# Side-chain swaps in a minibinder against a SoxY domain protein

The target was a bacterial Ig-like SoxY domain-containing protein.

Target sequence: MSRRQMLWRVGAAGLVALWPAGGWTTQETVQQAIRQRIGAREPQAGGMTVTLPKIAETGNSVPLTVTVDSAMTREDHVLRIHVFVPGNPEPVAATYHLGVRAGKAQIGTQIRLARSQTVLAMAEMNDGSVRSGSASIIVTLGACVDEIWTD

Starting binder sequence: EVNLGRPMFELVGIHVVAILVDPDDPNREKILESRDFIYRGEEDRIKADAFAEELLRKYEDKYENLVVVIEPIFANGVPPYSEDRGPYEPKKQ

Folding the sequences together gives this model.
Amino acid sequence: MSRRQMLWRVGAAGLVALWPAGGWTTQETVQQAIRQRIGAREPQAGGMTVTLPKIAETGNSVPLTVTVDSAMTREDHVLRIHVFVPGNPEPVAATYHLGVRAGKAQIGTQIRLARSQTVLAMAEMNDGSVRSGSASIIVTLGACVDEIWTD
Amino acid sequence: EVNLGRPMFELVGIHVVAILVDPDDPNREKILESRDFIYRGEEDRIKADAFAEELLRKYEDKYENLVVVIEPIFANGVPPYSEDRGPYEPKKQ
């Protein structure tokens, strides 16, 4: 009875296909998101700055600035900036495509943070290299906590 | 289902926007064009990525300080558009 009726024991075999997509965020999901964007390239720490507050009372709207040390010339410019939030269920906060005539290699935005974490940014340069930077932030009240009802 | 709670970070859409960023204040922008995509799977992300490339090609020769942004839309979140971001009118070259 036992082993020959595995997997479906309670209809389990058919239920695997019913798992919601994206419901299971893990470290592998963050690493997968990074690999999908930069491939096998090794990011080099430095050459950019990630600015966040040290502490945010709530993670609902946290200011973020990313600045890349680039003059934005034809010979040296940023193609894309990716912002990763490993502590969130969805690990990619945003991707920024900079135009070739962007005057400054800088982006500013507000992000949602589920919890205290290290936010990671990666810049793809026109020469094929990838730069990285990070900043850590303490979030007293995570963005998801205020919208989760427990009765 | 009184309150099973929607996952707070449930991805329901993708926002794509072409903006001009004030070179002197990264918190000021002018929105040129935007589109929201309903997210049901990775095919919708591919469509959003393709639209972002279309916007880049459309505007990069017309304007300086162009940025095209791709960002998630969550069920209970707002787009990352803060009250601190002021309007920006680029000067003509």

All structures and binding effects described here came from a prediction model, with none measured in a laboratory.

## Trial 1: I70V

I70V, in the binder's third strand, gave a predicted gain and became the parent, the design used for further swaps. Both residues made a backbone hydrogen bond with target T95, but valine gave up isoleucine's packing against target H97. As the pose shifted, binder L56 reached target L98 and G99, and the contacts of binder M8 and F9 changed. Removing one carbon may have let the binder settle more comfortably along the target strand.

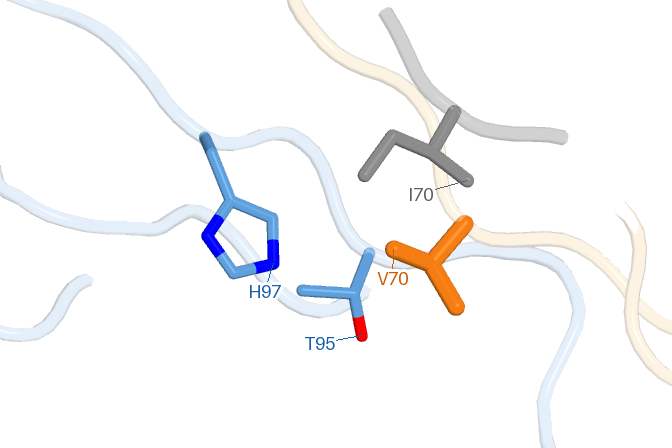
I70V beside target T95 and H97, with the old side chain in gray, the new one in orange and target residues in blue. The close-ups each come from a single predicted structure, whose polar contacts are dashed; the description keeps to bonds found in a majority of the models.

## Trial 2: L56F

L56F, in the binder's first helix, was predicted to destabilize the complex greatly and was dropped. Phenylalanine kept leucine's contacts with target L98 and G99 and added H97, but binder E53 lost its hydrogen bond to that histidine. The rigid ring may have been too bulky to fit without displacing the helix.

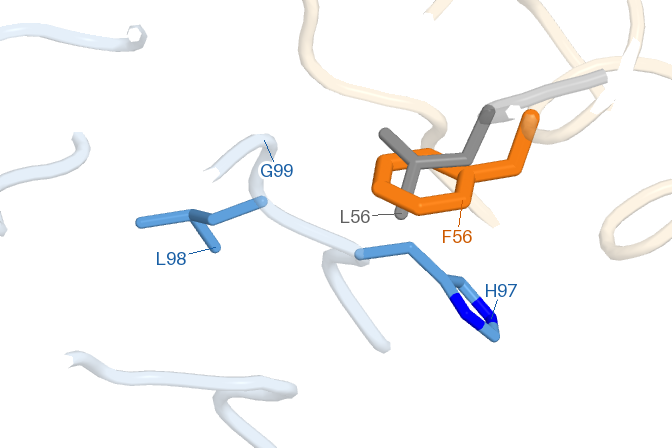
L56F with target H97, L98 and G99.

## Trial 3: R45E+P79D

R45E+P79D made a poorer predicted binder, so the parent stayed. In the binder's helix, R45 had rested against target R37 despite their shared positive charge, whereas glutamate only grazed target Q36 and R37. In a binder loop, D79 traded proline's faint contact with target R112 for a hydrogen bond to target Q5. Lost packing may have outweighed the relief of charge repulsion, though neither swap was tested alone.

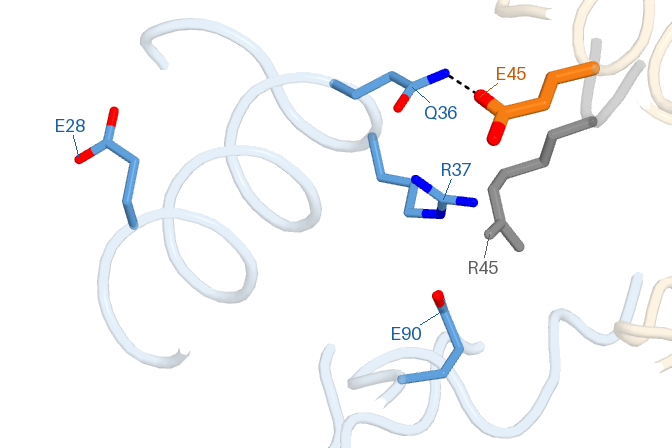
R45E with target E28, Q36, R37 and E90.

## Trial 4: V70F+G77M

V70F+G77M brought a large predicted loss and was discarded. In the parent, V70 had paired with the backbone of target T95, while loop residue G77 had no consistent contact. The variant could not be placed reliably on the target, leaving no new contacts to interpret. Crowding of the paired strands by phenylalanine would fit the earlier preference for valine over isoleucine, but replacing a flexible glycine could also have mattered.

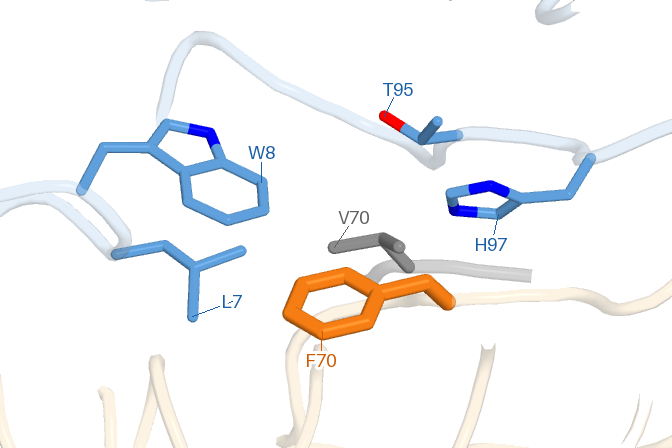
V70F with target L7, W8, T95 and H97.

## Trial 5: I38V+E42V

Predicted binding was essentially unchanged by I38V+E42V, and the parent was retained. Position 38, in the binder's second strand, had no lasting target contact with either side chain. In the helix, V42 lost the packing that glutamate had made against target Q36. That contact seemed dispensable here, although a new backbone hydrogen bond between binder L66 and target G99 may have compensated.

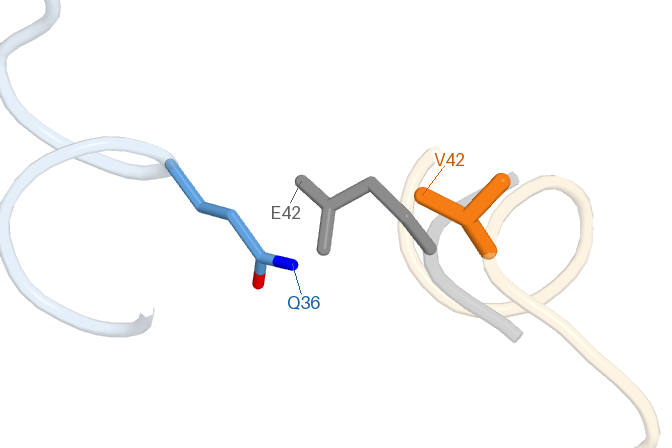
E42V beside target Q36.

## Trial 6: D61E+V78F

D61E+V78F was expected neither to help nor to hurt, and was not kept. Binder helix residue D61 had only brushed target R101, while E61 formed a hydrogen bond to it involving the backbone. At binder loop position 78, valine and phenylalanine both lay against target R112. Other contacts came and went, so the larger side chains apparently rearranged the interface without a net benefit.

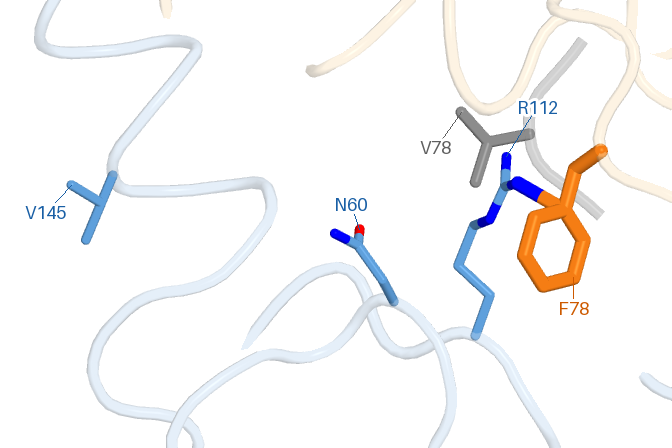
V78F with target N60, R112 and V145.

## Trial 7: R45S+V69M

R45S+V69M was predicted to destabilize the complex, leaving the parent in place. The short serine lost arginine's contact with target R37, while methionine, in the binder's third strand, leaned on target Y96 as valine had. This again suggested value in the long side chain of binder R45. However, methionine favors strands less than valine does and could have shared the blame.

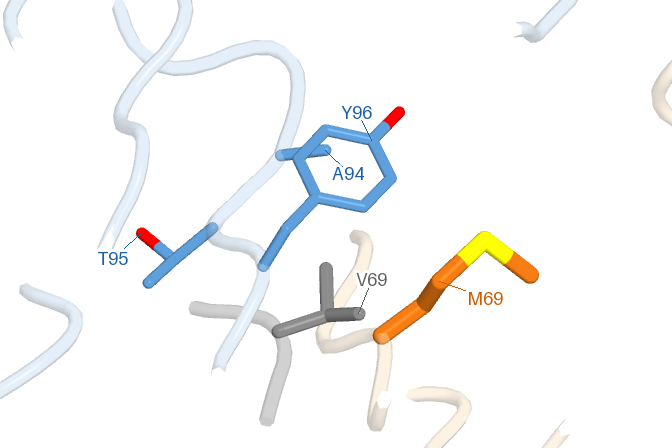
V69M with target A94, T95 and Y96.

## Trial 8: G41S+F74L

G41S+F74L produced a better predicted binder, and both swaps were carried forward. Binder loop position 41 had no stable target contact before or after. In the third strand, leucine preserved phenylalanine's packing against target E90. The shifted pose also brought binder P72 onto target E90 and binder L56 onto target H97. The smaller leucine may have allowed a closer fit, or serine may have steadied its loop, and the two effects could not be separated.

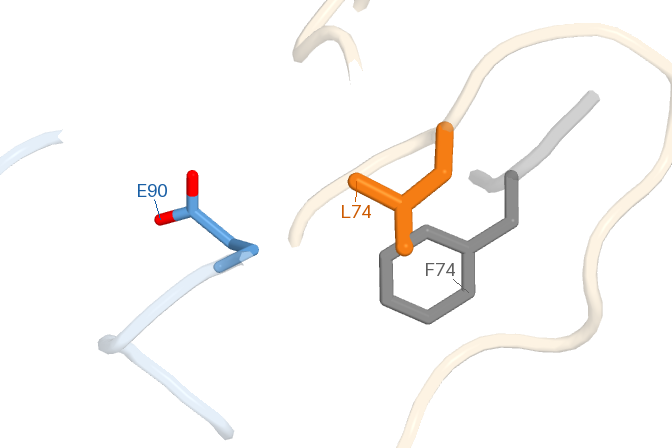
F74L beside target E90.

## Trial 9: L56F+V78E

L56F+V78E was expected to hurt badly and was set aside. Binder F56 touched target H97, L98 and G99, just as leucine had. Loop residue V78 had packed against target V145, whereas E78 only skimmed target R112 and formed no salt bridge. Along the binder's helix, R45 lost its hydrogen bond to target Q36 and its packing on target R37, and E53 lost its hydrogen bond to target H97. The earlier L56F result made the ring the likelier cause.

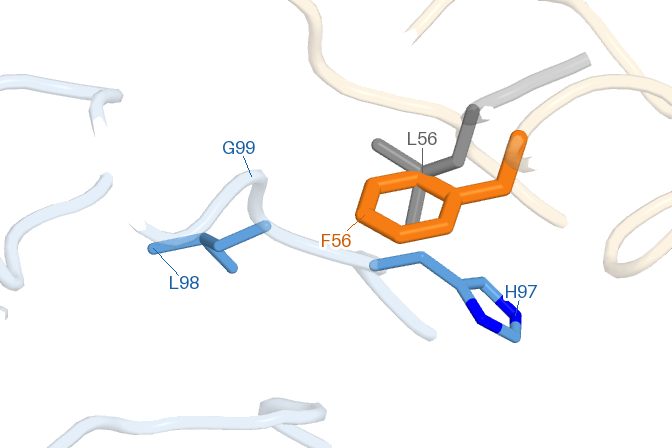
L56F, from the paired swap, with target H97, L98 and G99.

## Trial 10: L56F

L56F alone, on the same parent, also gave a large predicted loss and was rejected. The ring again kept leucine's three target partners, while the hydrogen bonds from binder R45 to target Q36 and from binder E53 to target H97 disappeared. V78E was therefore unnecessary for the damage. Touching the same residues did not ensure an equally good fit, probably because the extra bulk disturbed how the whole helix sat.

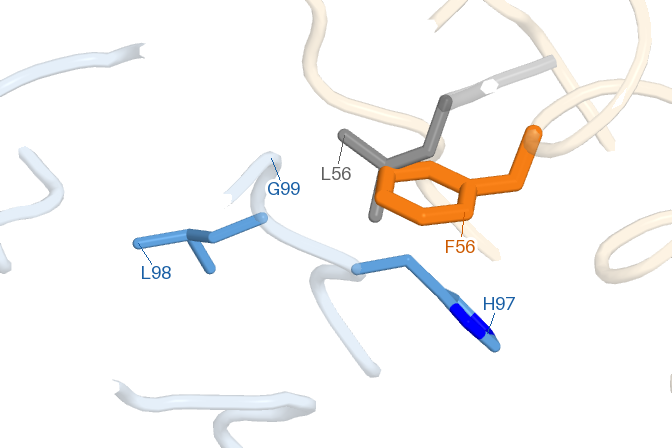
L56F, as a single swap, with target H97, L98 and G99.

## Trial 11: E53K

E53K left predicted binding about level and was not adopted. This glutamate in the binder's helix had formed a salt bridge with target R80 and both hydrogen-bonded to and packed against target H97. Lysine gave those up and put a positive charge near the arginine. New contacts from binder E71 to target Q5 and binder I73 to target W8 may have offset the cost, but the local chemistry did not explain the tolerance.

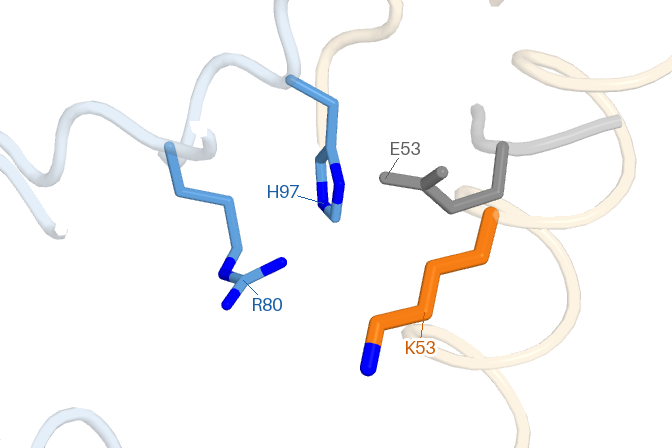
E53K with target R80 and H97.

## Trial 12: E1N+L56N

With E1N+L56N there was no appreciable predicted gain or loss, so the parent stood. The binder's first residue had no persistent target contact in either form. At helix position 56, asparagine replaced leucine's packing with a hydrogen bond to the backbone of target L98. Asparagine is polar but close to leucine in size, which suggested that bulk mattered more here than hydrophobicity.

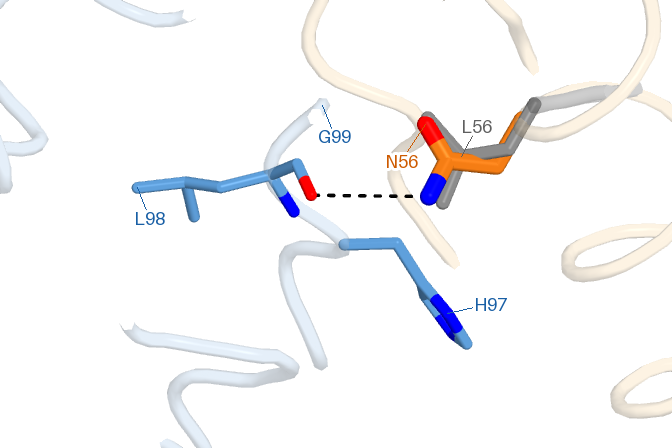
L56N with target H97, L98 and G99.

## Trial 13: E42H+E53K

The helix swaps E42H+E53K yielded a poorer predicted binder and were dropped. Binder E42 had hydrogen-bonded to and packed against target Q36, which histidine hardly reached, and K53 kept none of glutamate's contacts with target R80 and H97. Binder R45 and L56 lost contacts too. Each glutamate had been replaced earlier without a clear penalty, so weakening both sites together may have loosened the helix, although histidine itself could have been a poor fit.

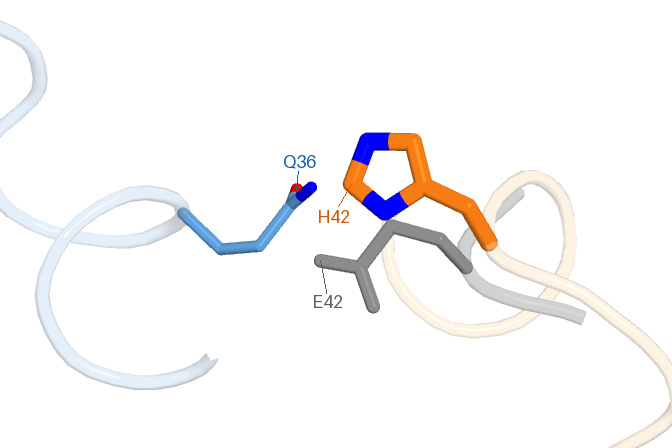
E42H beside target Q36, with the old binder laid onto the new pose.

## Trial 14: F9P+E10I

F9P+E10I was predicted to stabilize the complex and became the new parent. In this binder loop, F9 had packed against target P89 and V145, while E10 had no regular partner. Afterward P9 made no steady contact, I10 took over target P89, and binder L11 gained packing on target E90. Isoleucine suits the nonpolar ring of a proline, and removing a negative charge may have eased the approach to target E90. Binder P9 might also have stiffened the loop, so the credit belonged to the pair.

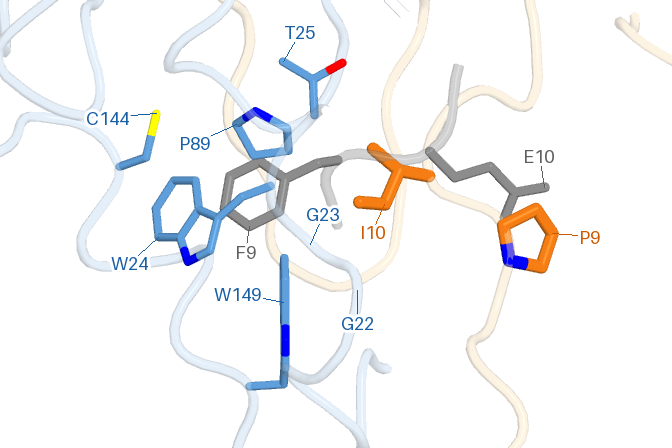
F9P+E10I with target residues including P89, C144 and W149.

## Trial 15: I73Q+N76L

I73Q+N76L resulted in a predicted loss and was not retained. Position 73, in the binder's third strand, had no sustained target contact with either residue. Loop position 76 went from no steady contact to a glancing one with target W149. The binder adopted a different pose, which these small contact changes did not explain.

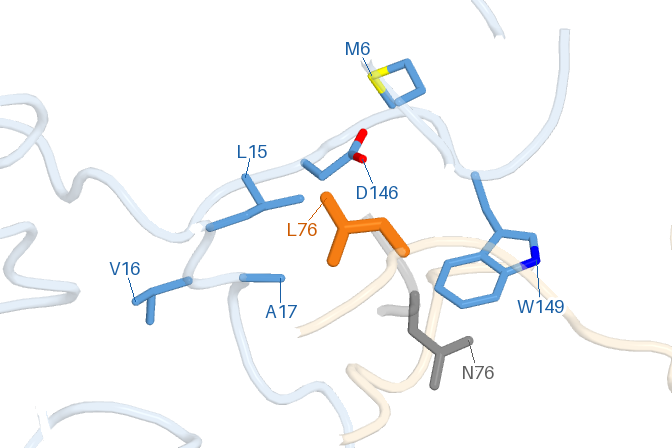
N76L with target residues including D146 and W149.

## The resulting design

The best design came from trial 14 and carried F9P+E10I+G41S+I70V+F74L. It was a far better predicted binder than the starting design, with a confidently modelled interface.

Final binder sequence: EVNLGRPMPILVGIHVVAILVDPDDPNREKILESRDFIYRSEEDRIKADAFAEELLRKYEDKYENLVVVVEPILANGVPPYSEDRGPYEPKKQ

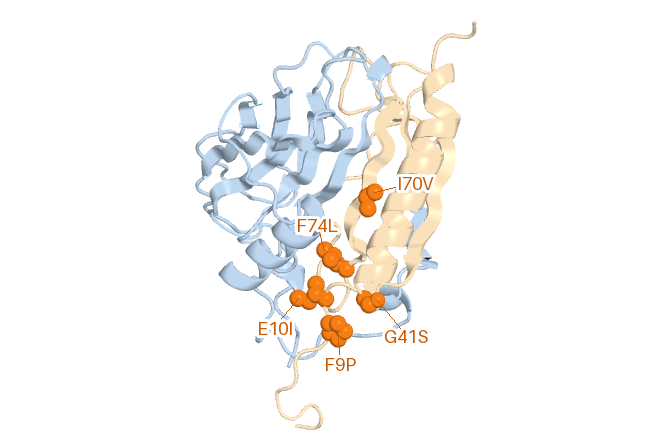
The whole final complex, with the target in pale blue, the binder in pale orange and side chains that differ from the start as orange spheres.

## What this target wants from a binder

The predictions favored a binder strand paired with the target's, with modest nonpolar side chains along it. Binder V68 and V70 made backbone hydrogen bonds to target H97 and T95, while binder V67 and V69 covered target Y96. Valine was the best residue tried at binder position 70. Around target P89 and E90, the favored design used nonpolar packing from binder I10, L11, P72 and L74, although I10 and L74 each arrived with a second swap.

On the binder's helix, the predictions favored a medium-sized residue at position 56, either leucine against target H97, L98 and G99 or asparagine bonded to the backbone there. They also supported keeping binder R45 against target Q36 and R37 despite the like charges, though that evidence came from paired swaps. Binder E42 and E53 supplied polar contacts to target Q36, R80 and H97.

Further modelled contacts came from positions that were never varied. Binder E64 formed a salt bridge with target R101, binder Y81 packed among target V85, N88, E90 and A93 and paired with the backbone of target R112, and binder E83 and R85 hydrogen-bonded to target S61 and G108.

The clearest thing to avoid, by these predictions, was phenylalanine at binder position 56. They also argued against V70F+G77M, I73Q+N76L, E42H+E53K and both pairs that removed R45. Near target T95 to G99, they favored compact side chains over added aromatic bulk.